# Changing a minibinder against a DUF5655 domain-containing protein

The surface covered by this binder was a stretch of β-sheet bordered by loops rich in aromatic and basic side chains. It belonged to the target, a DUF5655 domain-containing protein from Eubacteriales. The binder was a helical miniprotein of 64 residues.

Target sequence: MSIEELMFFQGMPQMLPIYTTLLEQLTRRHPDITVKVSKTQISLRNRYVFAAVSLPWRKVKGWPTEYLLLTFGLSHHREHPRIVQAVEPYPNRWTHHVLLTHPNQVDQTILDWVEEAYQFALVK

Starting binder: DEEEFEELFSEYGLDLLTEIRDYLFWADDEEEFEYIAARLLEEFPDKKAVEAILEFFYDDFFGN

In silico complex, binder last:
Amino acid sequence: MSIEELMFFQGMPQMLPIYTTLLEQLTRRHPDITVKVSKTQISLRNRYVFAAVSLPWRKVKGWPTEYLLLTFGLSHHREHPRIVQAVEPYPNRWTHHVLLTHPNQVDQTILDWVEEAYQFALVK
Amino acid sequence: DEEEFEELFSEYGLDLLTEIRDYLFWADDEEEFEYIAARLLEEFPDKKAVEAILEFFYDDFFGN
């Protein structure tokens, strides 16, 4: 884990364990995953960006005050109660958002969706 | 950065910032970012707002 990744969580350190759980599971399966830390997000990529995590920007009505926002890209619209937002900025490019509040929520459902995003990024 | 983001939000609103971020999710590098930015400038009517938001995210993604 880089210093940049640790510092990304300075403002909300209780979200770090969710990120480390996610990243450990993903990198165990795919050691080629790289991360890029910016002020607003940590992006995950193989050849292309397939997922990102971010911290709350401001209060959103109906959302918790503390969360890690997981974003992943698919070629299609996935509907599921855990997906709080999904948009299609380009044809066949769907950005999906999931709120994570505990490391236990990094389960097989999340890992399967991110795996699908990973595979899509390899061929898009 | 937080104050810069709050200033953009105050002037242009969260909806526009969030929508532009969803486009920029797909930017893999600076070249792709510039390609997406050109598309956003074509698609959205408020060119001044889009340019300001793109400058913010460019600095965020690629600035030091």

The binder's second helix lay across the sheet, reaching from the target's W57 and R58 to its P89 and Y90, while the fourth helix met the target's K36 to Q41 segment. All structures and all effects of sequence changes were computed predictions, not measurements.

Each variant was made from the best design so far, called the reference, and compared with it. Residues belong to the binder unless assigned to the target.

## 1. F9Y

If tested, F9Y was expected to come out level with the reference, so it was not kept. Neither phenylalanine nor tyrosine at this loop position touched the target steadily, which probably left the added hydroxyl little to do.

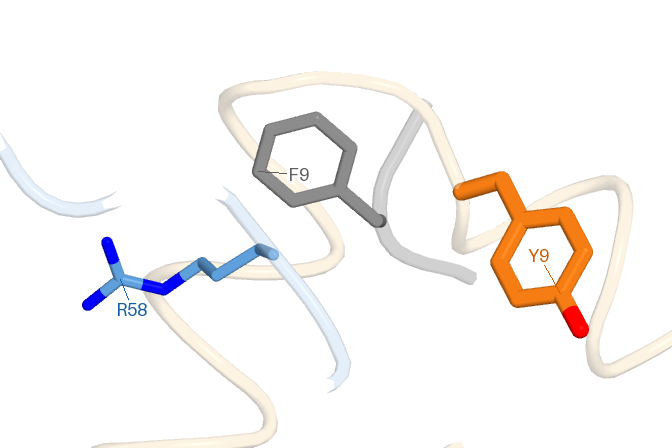
F9Y near target R58, with the old side chain in gray, the new one in orange and target residues in blue. Each close-up shows one of several predicted models, with close polar atoms joined by dashes; the text goes by what most predictions agree on, which may be fewer bonds.

## 2. L14G

With L14G, the binder was predicted to bind much as before, and leucine stayed. L14, in the second helix, had rested against target R58, which glycine only grazed. That contact apparently contributed little.

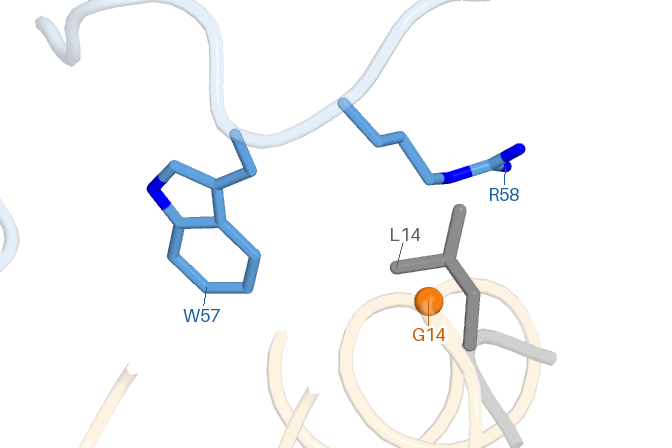
L14G beside target W57 and R58.

## 3. D28N

D28N raised the predicted affinity and became the reference. Both residues at this loop position leaned on target Y48, hydrogen-bonded to the backbone of target V49 and used their own backbone to bond to target R45. Nearby, D22 replaced W26 as a hydrogen-bond partner of target T95.

The unchanged contacts at position 28 did not explain the gain. One possibility is that a neutral amide cost less than a carboxylate to withdraw from water.

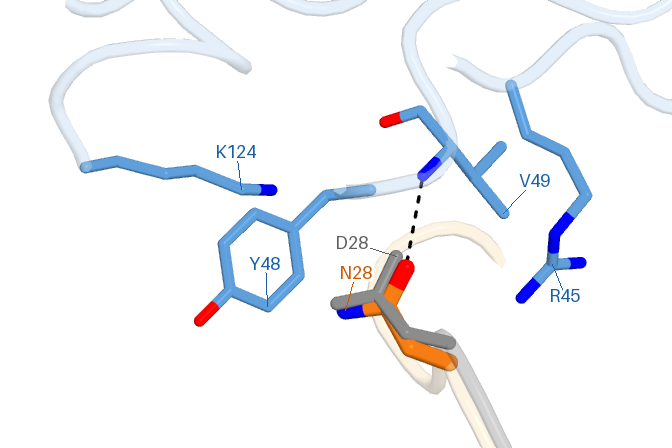
D28N among target R45, Y48, V49 and K124.

## 4. T18A

In a test, T18A was expected to tie with the reference, and it was set aside. Threonine in the second helix had only brushed target W57 and Q85. Alanine settled against that tryptophan, but F5 lost its contact with the same ring, so small gains and losses may have cancelled.

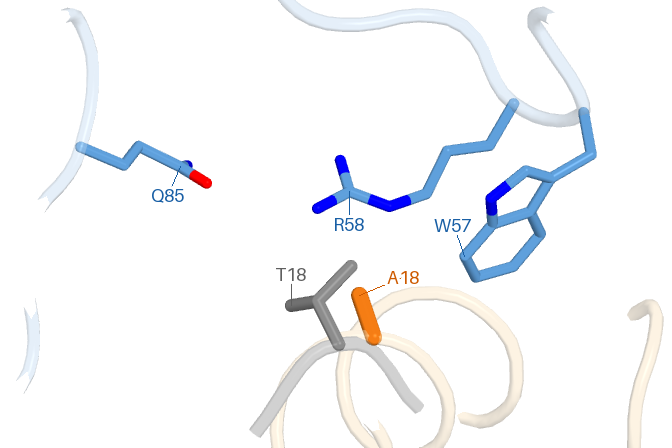
T18A with target W57, R58 and Q85.

## 5. L17W

With L17W, the modelled binder held the target less avidly, so leucine remained. L17, in the second helix, had only skimmed target W57. Tryptophan made fuller contact, but F5 and R21 lost theirs with that ring, and F9 left target R58. The bulky side chain seemed to win its contact at its neighbours' expense.

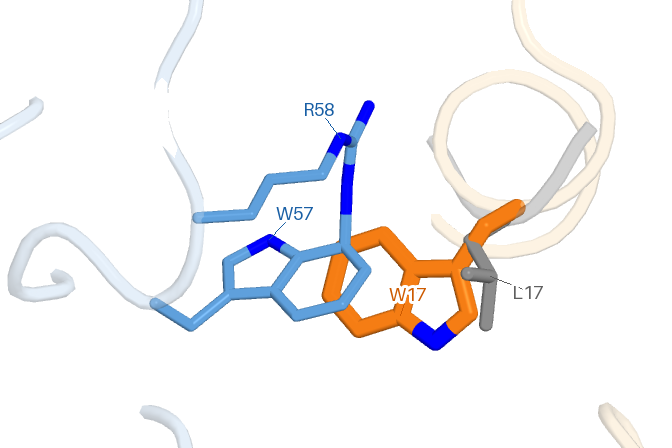
L17W next to target W57 and R58.

## 6. D15A

D15A neither raised nor lowered the computed affinity appreciably and was not adopted. Neither residue at this second-helix position made lasting contact with the target. A salt bridge appeared between E6 and target R58, with no evident benefit.

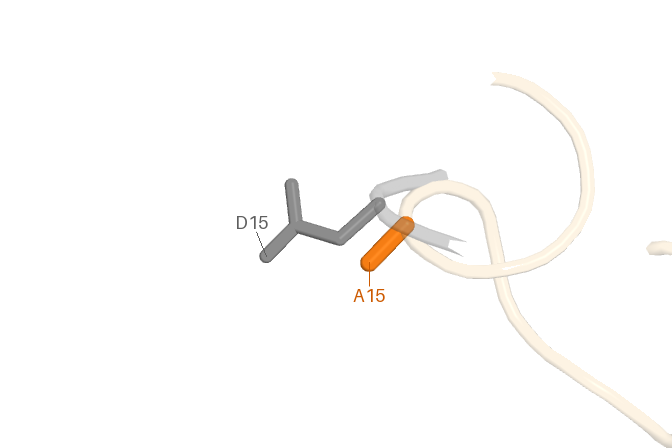
D15A, with no target residue close enough to be drawn.

## 7. W26E

If tested, W26E was expected to fall far behind the reference, and it was discarded. At the end of the second helix, tryptophan had nestled among target G73, Y90, R93, W94, T95 and F120. Glutamate still touched target Y90 and formed salt bridges with target R93 and K124, but gave up the rest.

Charge pairing apparently could not replace a large buried ring. Salt bridges near water often yield little, because both partners are already well solvated when apart.

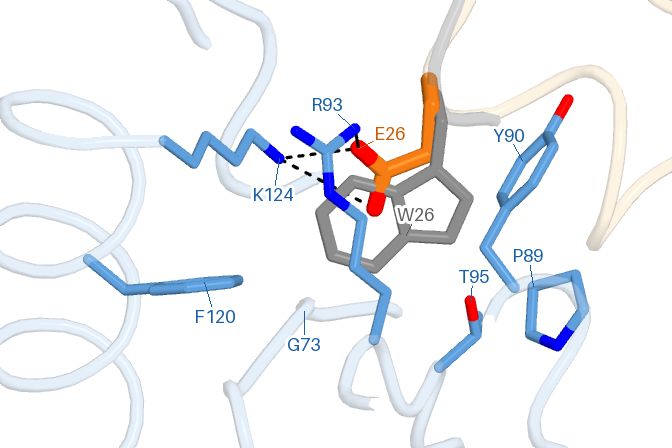
W26E amid target G73, Y90, R93, T95, F120 and K124.

## 8. D22S

With D22S, the binder was predicted to bind less tightly, and aspartate was retained. From the second helix, D22 had touched target V87 and hydrogen-bonded to target T95 and H97. Serine kept these partners, although its bond to target T95 came from the binder's backbone, and R21 lost contact with target W57. The longer, charged aspartate may have made stronger hydrogen bonds.

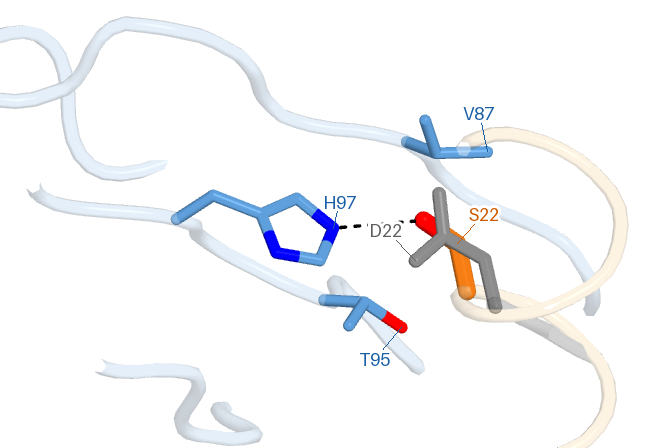
D22S facing target V87, T95 and H97.

## 9. D60E

D60E lowered the predicted affinity and was dropped. Aspartate in the fourth helix had hydrogen-bonded to target S38 and T40 and to the backbone of target K39 and T40. Of those bonds, glutamate kept only the one to target K39, and F61 also left target Q41. The charge was the same, so the extra methylene probably pushed the carboxylate out of register with this loop.

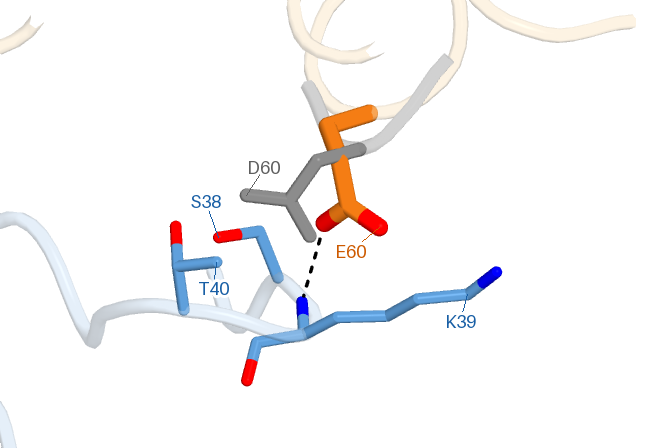
D60E at target S38, K39 and T40.

## 10. L17K

In a test, L17K was expected to trail the reference, and it was not kept. Lysine lay against target W57, while F5 lost that contact. At target R58, L14 and D15 moved in as F9 moved away. As with tryptophan, closer contact from position 17 did not help, perhaps because it disturbed the surrounding side chains.

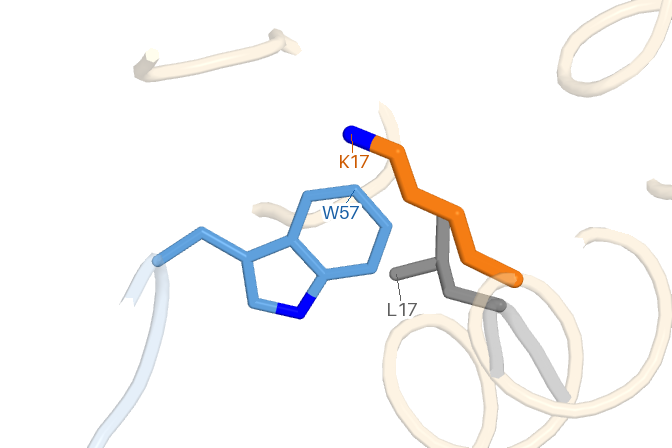
L17K alongside target W57.

## 11. F25I

With F25I, the modelled binder bound far less avidly, so phenylalanine stayed. Its ring had projected from the second helix onto target V49, F50, A51, T71, F72, G73 and T95. Isoleucine reached only target T71. Being hydrophobic was apparently not enough, since a shorter, branched side chain could not cover the sheet as the flat ring had.

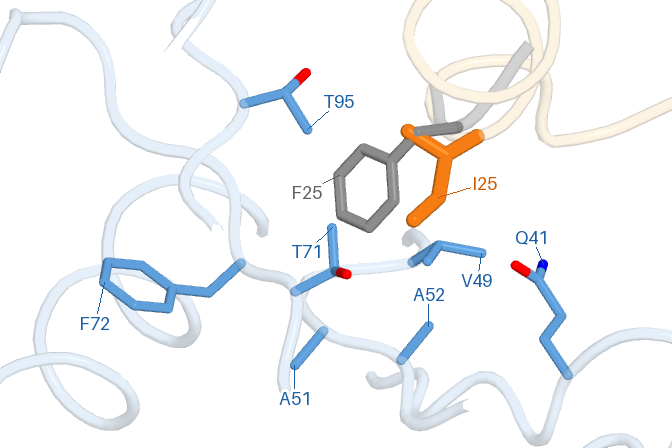
F25I over target V49, A51, A52, T71, F72 and T95.

## 12. Y23M

Y23M reduced the computed affinity and was set aside. Like tyrosine, methionine at this second-helix position touched target P89 and Y90 and hydrogen-bonded through its backbone to the latter. Apart from D22 leaving target V87, the contacts offered little explanation. A rigid ring may have suited the proline and tyrosine better than a flexible chain did.

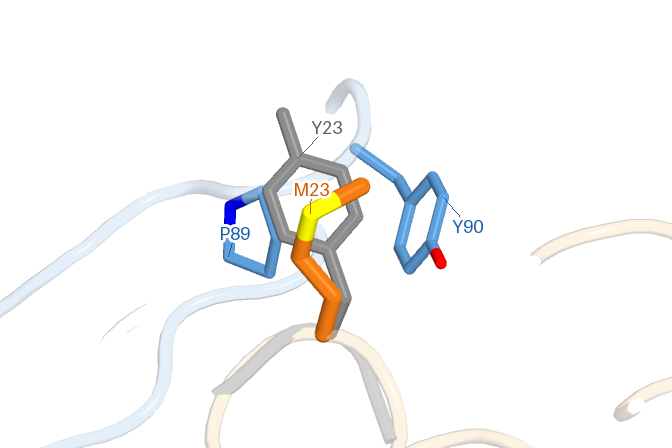
Y23M against target P89 and Y90.

## 13. L17Y

If tested, L17Y was expected to finish behind the reference, so leucine again remained. Tyrosine pressed against target W57, but R21 and F57 lost their contacts with it, and F9 left target R58. This resembled L17W and suggested that there was little room for a longer side chain.

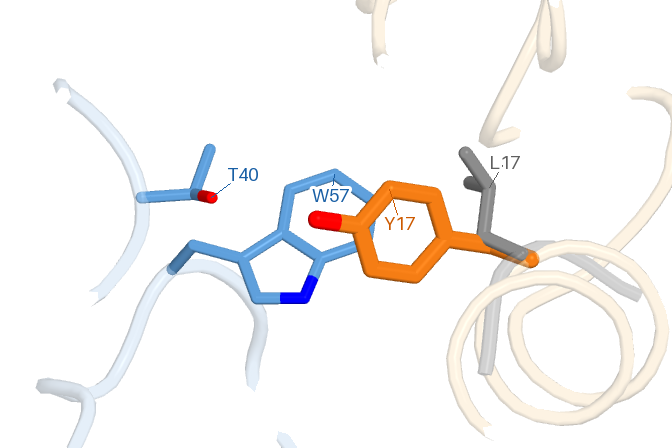
L17Y near target T40 and W57.

## 14. F5I

With F5I, predicted binding was about as before, and the reference stood. Both side chains reached target W57 from the first helix, and no other contact shifted. The same substitution had been very costly at position 25, but here isoleucine seemed able to do the ring's job.

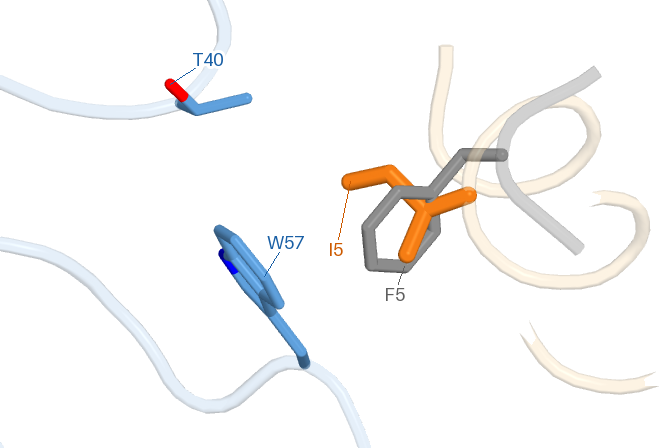
F5I beside target T40 and W57.

## 15. E2I

E2I raised the predicted affinity and joined D28N in the reference. Glutamate in the first helix had made no stable contact, whereas isoleucine lay against target P56, W57 and R58. Target R58 also gained salt bridges with E11 and D15 and a contact with L14, while losing F9. D22 and W26 each gave up an interaction with target T95.

The new nonpolar contact plausibly drove the gain, although the rearranged neighbours may have contributed.

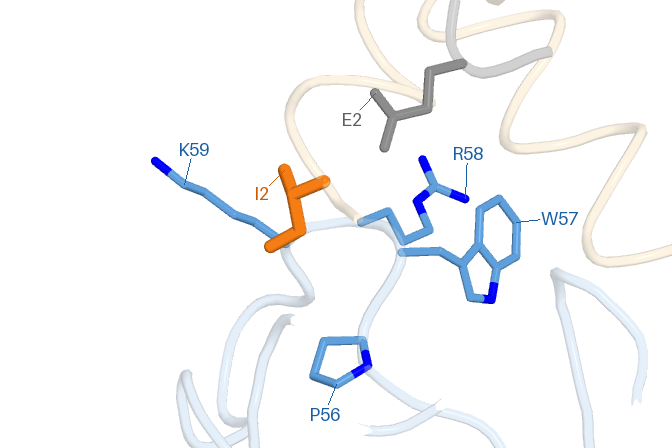
E2I with target P56, W57, R58 and K59, the old binder laid onto the new pose.

## 16. R21Y

In a test, R21Y was expected to come out ahead, and it was carried forward with E2I+D28N. Arginine in the second helix had rested only on target W57. Tyrosine kept that contact, reached target Q41 and H97, and hydrogen-bonded to the glutamine. I2 lost its contact with target W57, while F57 and D60 gained contacts with target T40 and S38, respectively. A ring with a polar tip seemed well matched to this partly aromatic, partly polar site.

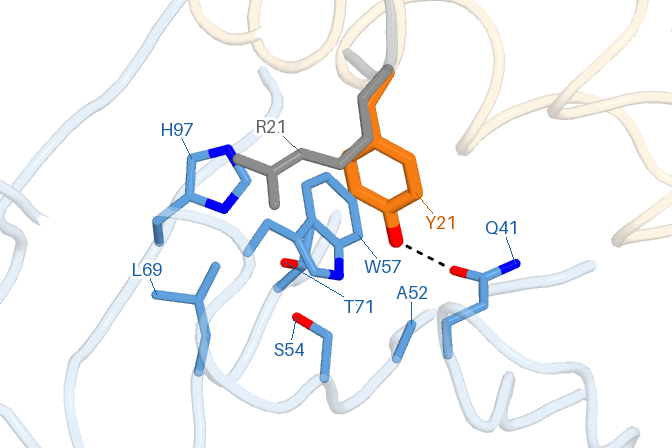
R21Y among target Q41, A52, W57, T71 and H97.

## 17. L17E

With L17E, the binder was predicted to bind far less avidly, and the change was rejected. In this reference, leucine sat against target W57. Glutamate did too and added a salt bridge with target R58, but I2 lost target P56 and R58, and F5 lost target T40. A charge in this largely nonpolar cluster probably cost more than the salt bridge returned.

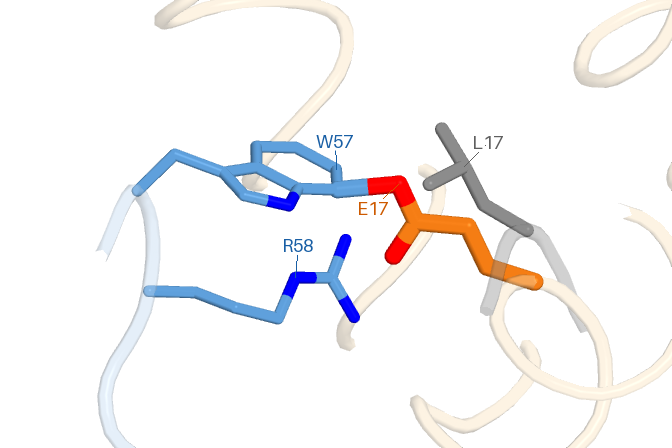
L17E next to target W57 and R58.

## What the predictions favored

The best design was E2I+R21Y+D28N. It was predicted to bind far better than the starting binder, and its interface was modelled with confidence.

Final binder: DIEEFEELFSEYGLDLLTEIYDYLFWANDEEEFEYIAARLLEEFPDKKAVEAILEFFYDDFFGN

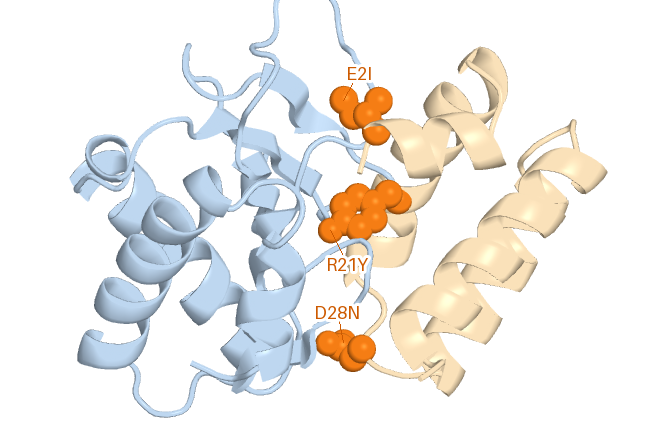
The final complex, with the target in pale blue, the binder in pale orange and the side chains of E2I+R21Y+D28N as orange spheres.

The predictions favored an aromatic core on the second helix, above all F25 over the sheet and W26 beside target Y90 and F120. Y23 supported it at target P89, and Y21 linked target Q41, W57 and H97. Around target W57, aliphatic side chains were preferred at positions 2 and 17. The favored polar residues were aspartate at 22 and 60 and neutral asparagine at 28. Positions 5, 9, 14, 15 and 18 each tolerated the one change tried.

The predictions argued against removing the core rings, shortening D22, lengthening D60, or placing an aromatic or charged residue at 17. They also discouraged trading nonpolar contact for salt bridges, despite the many basic residues around this site.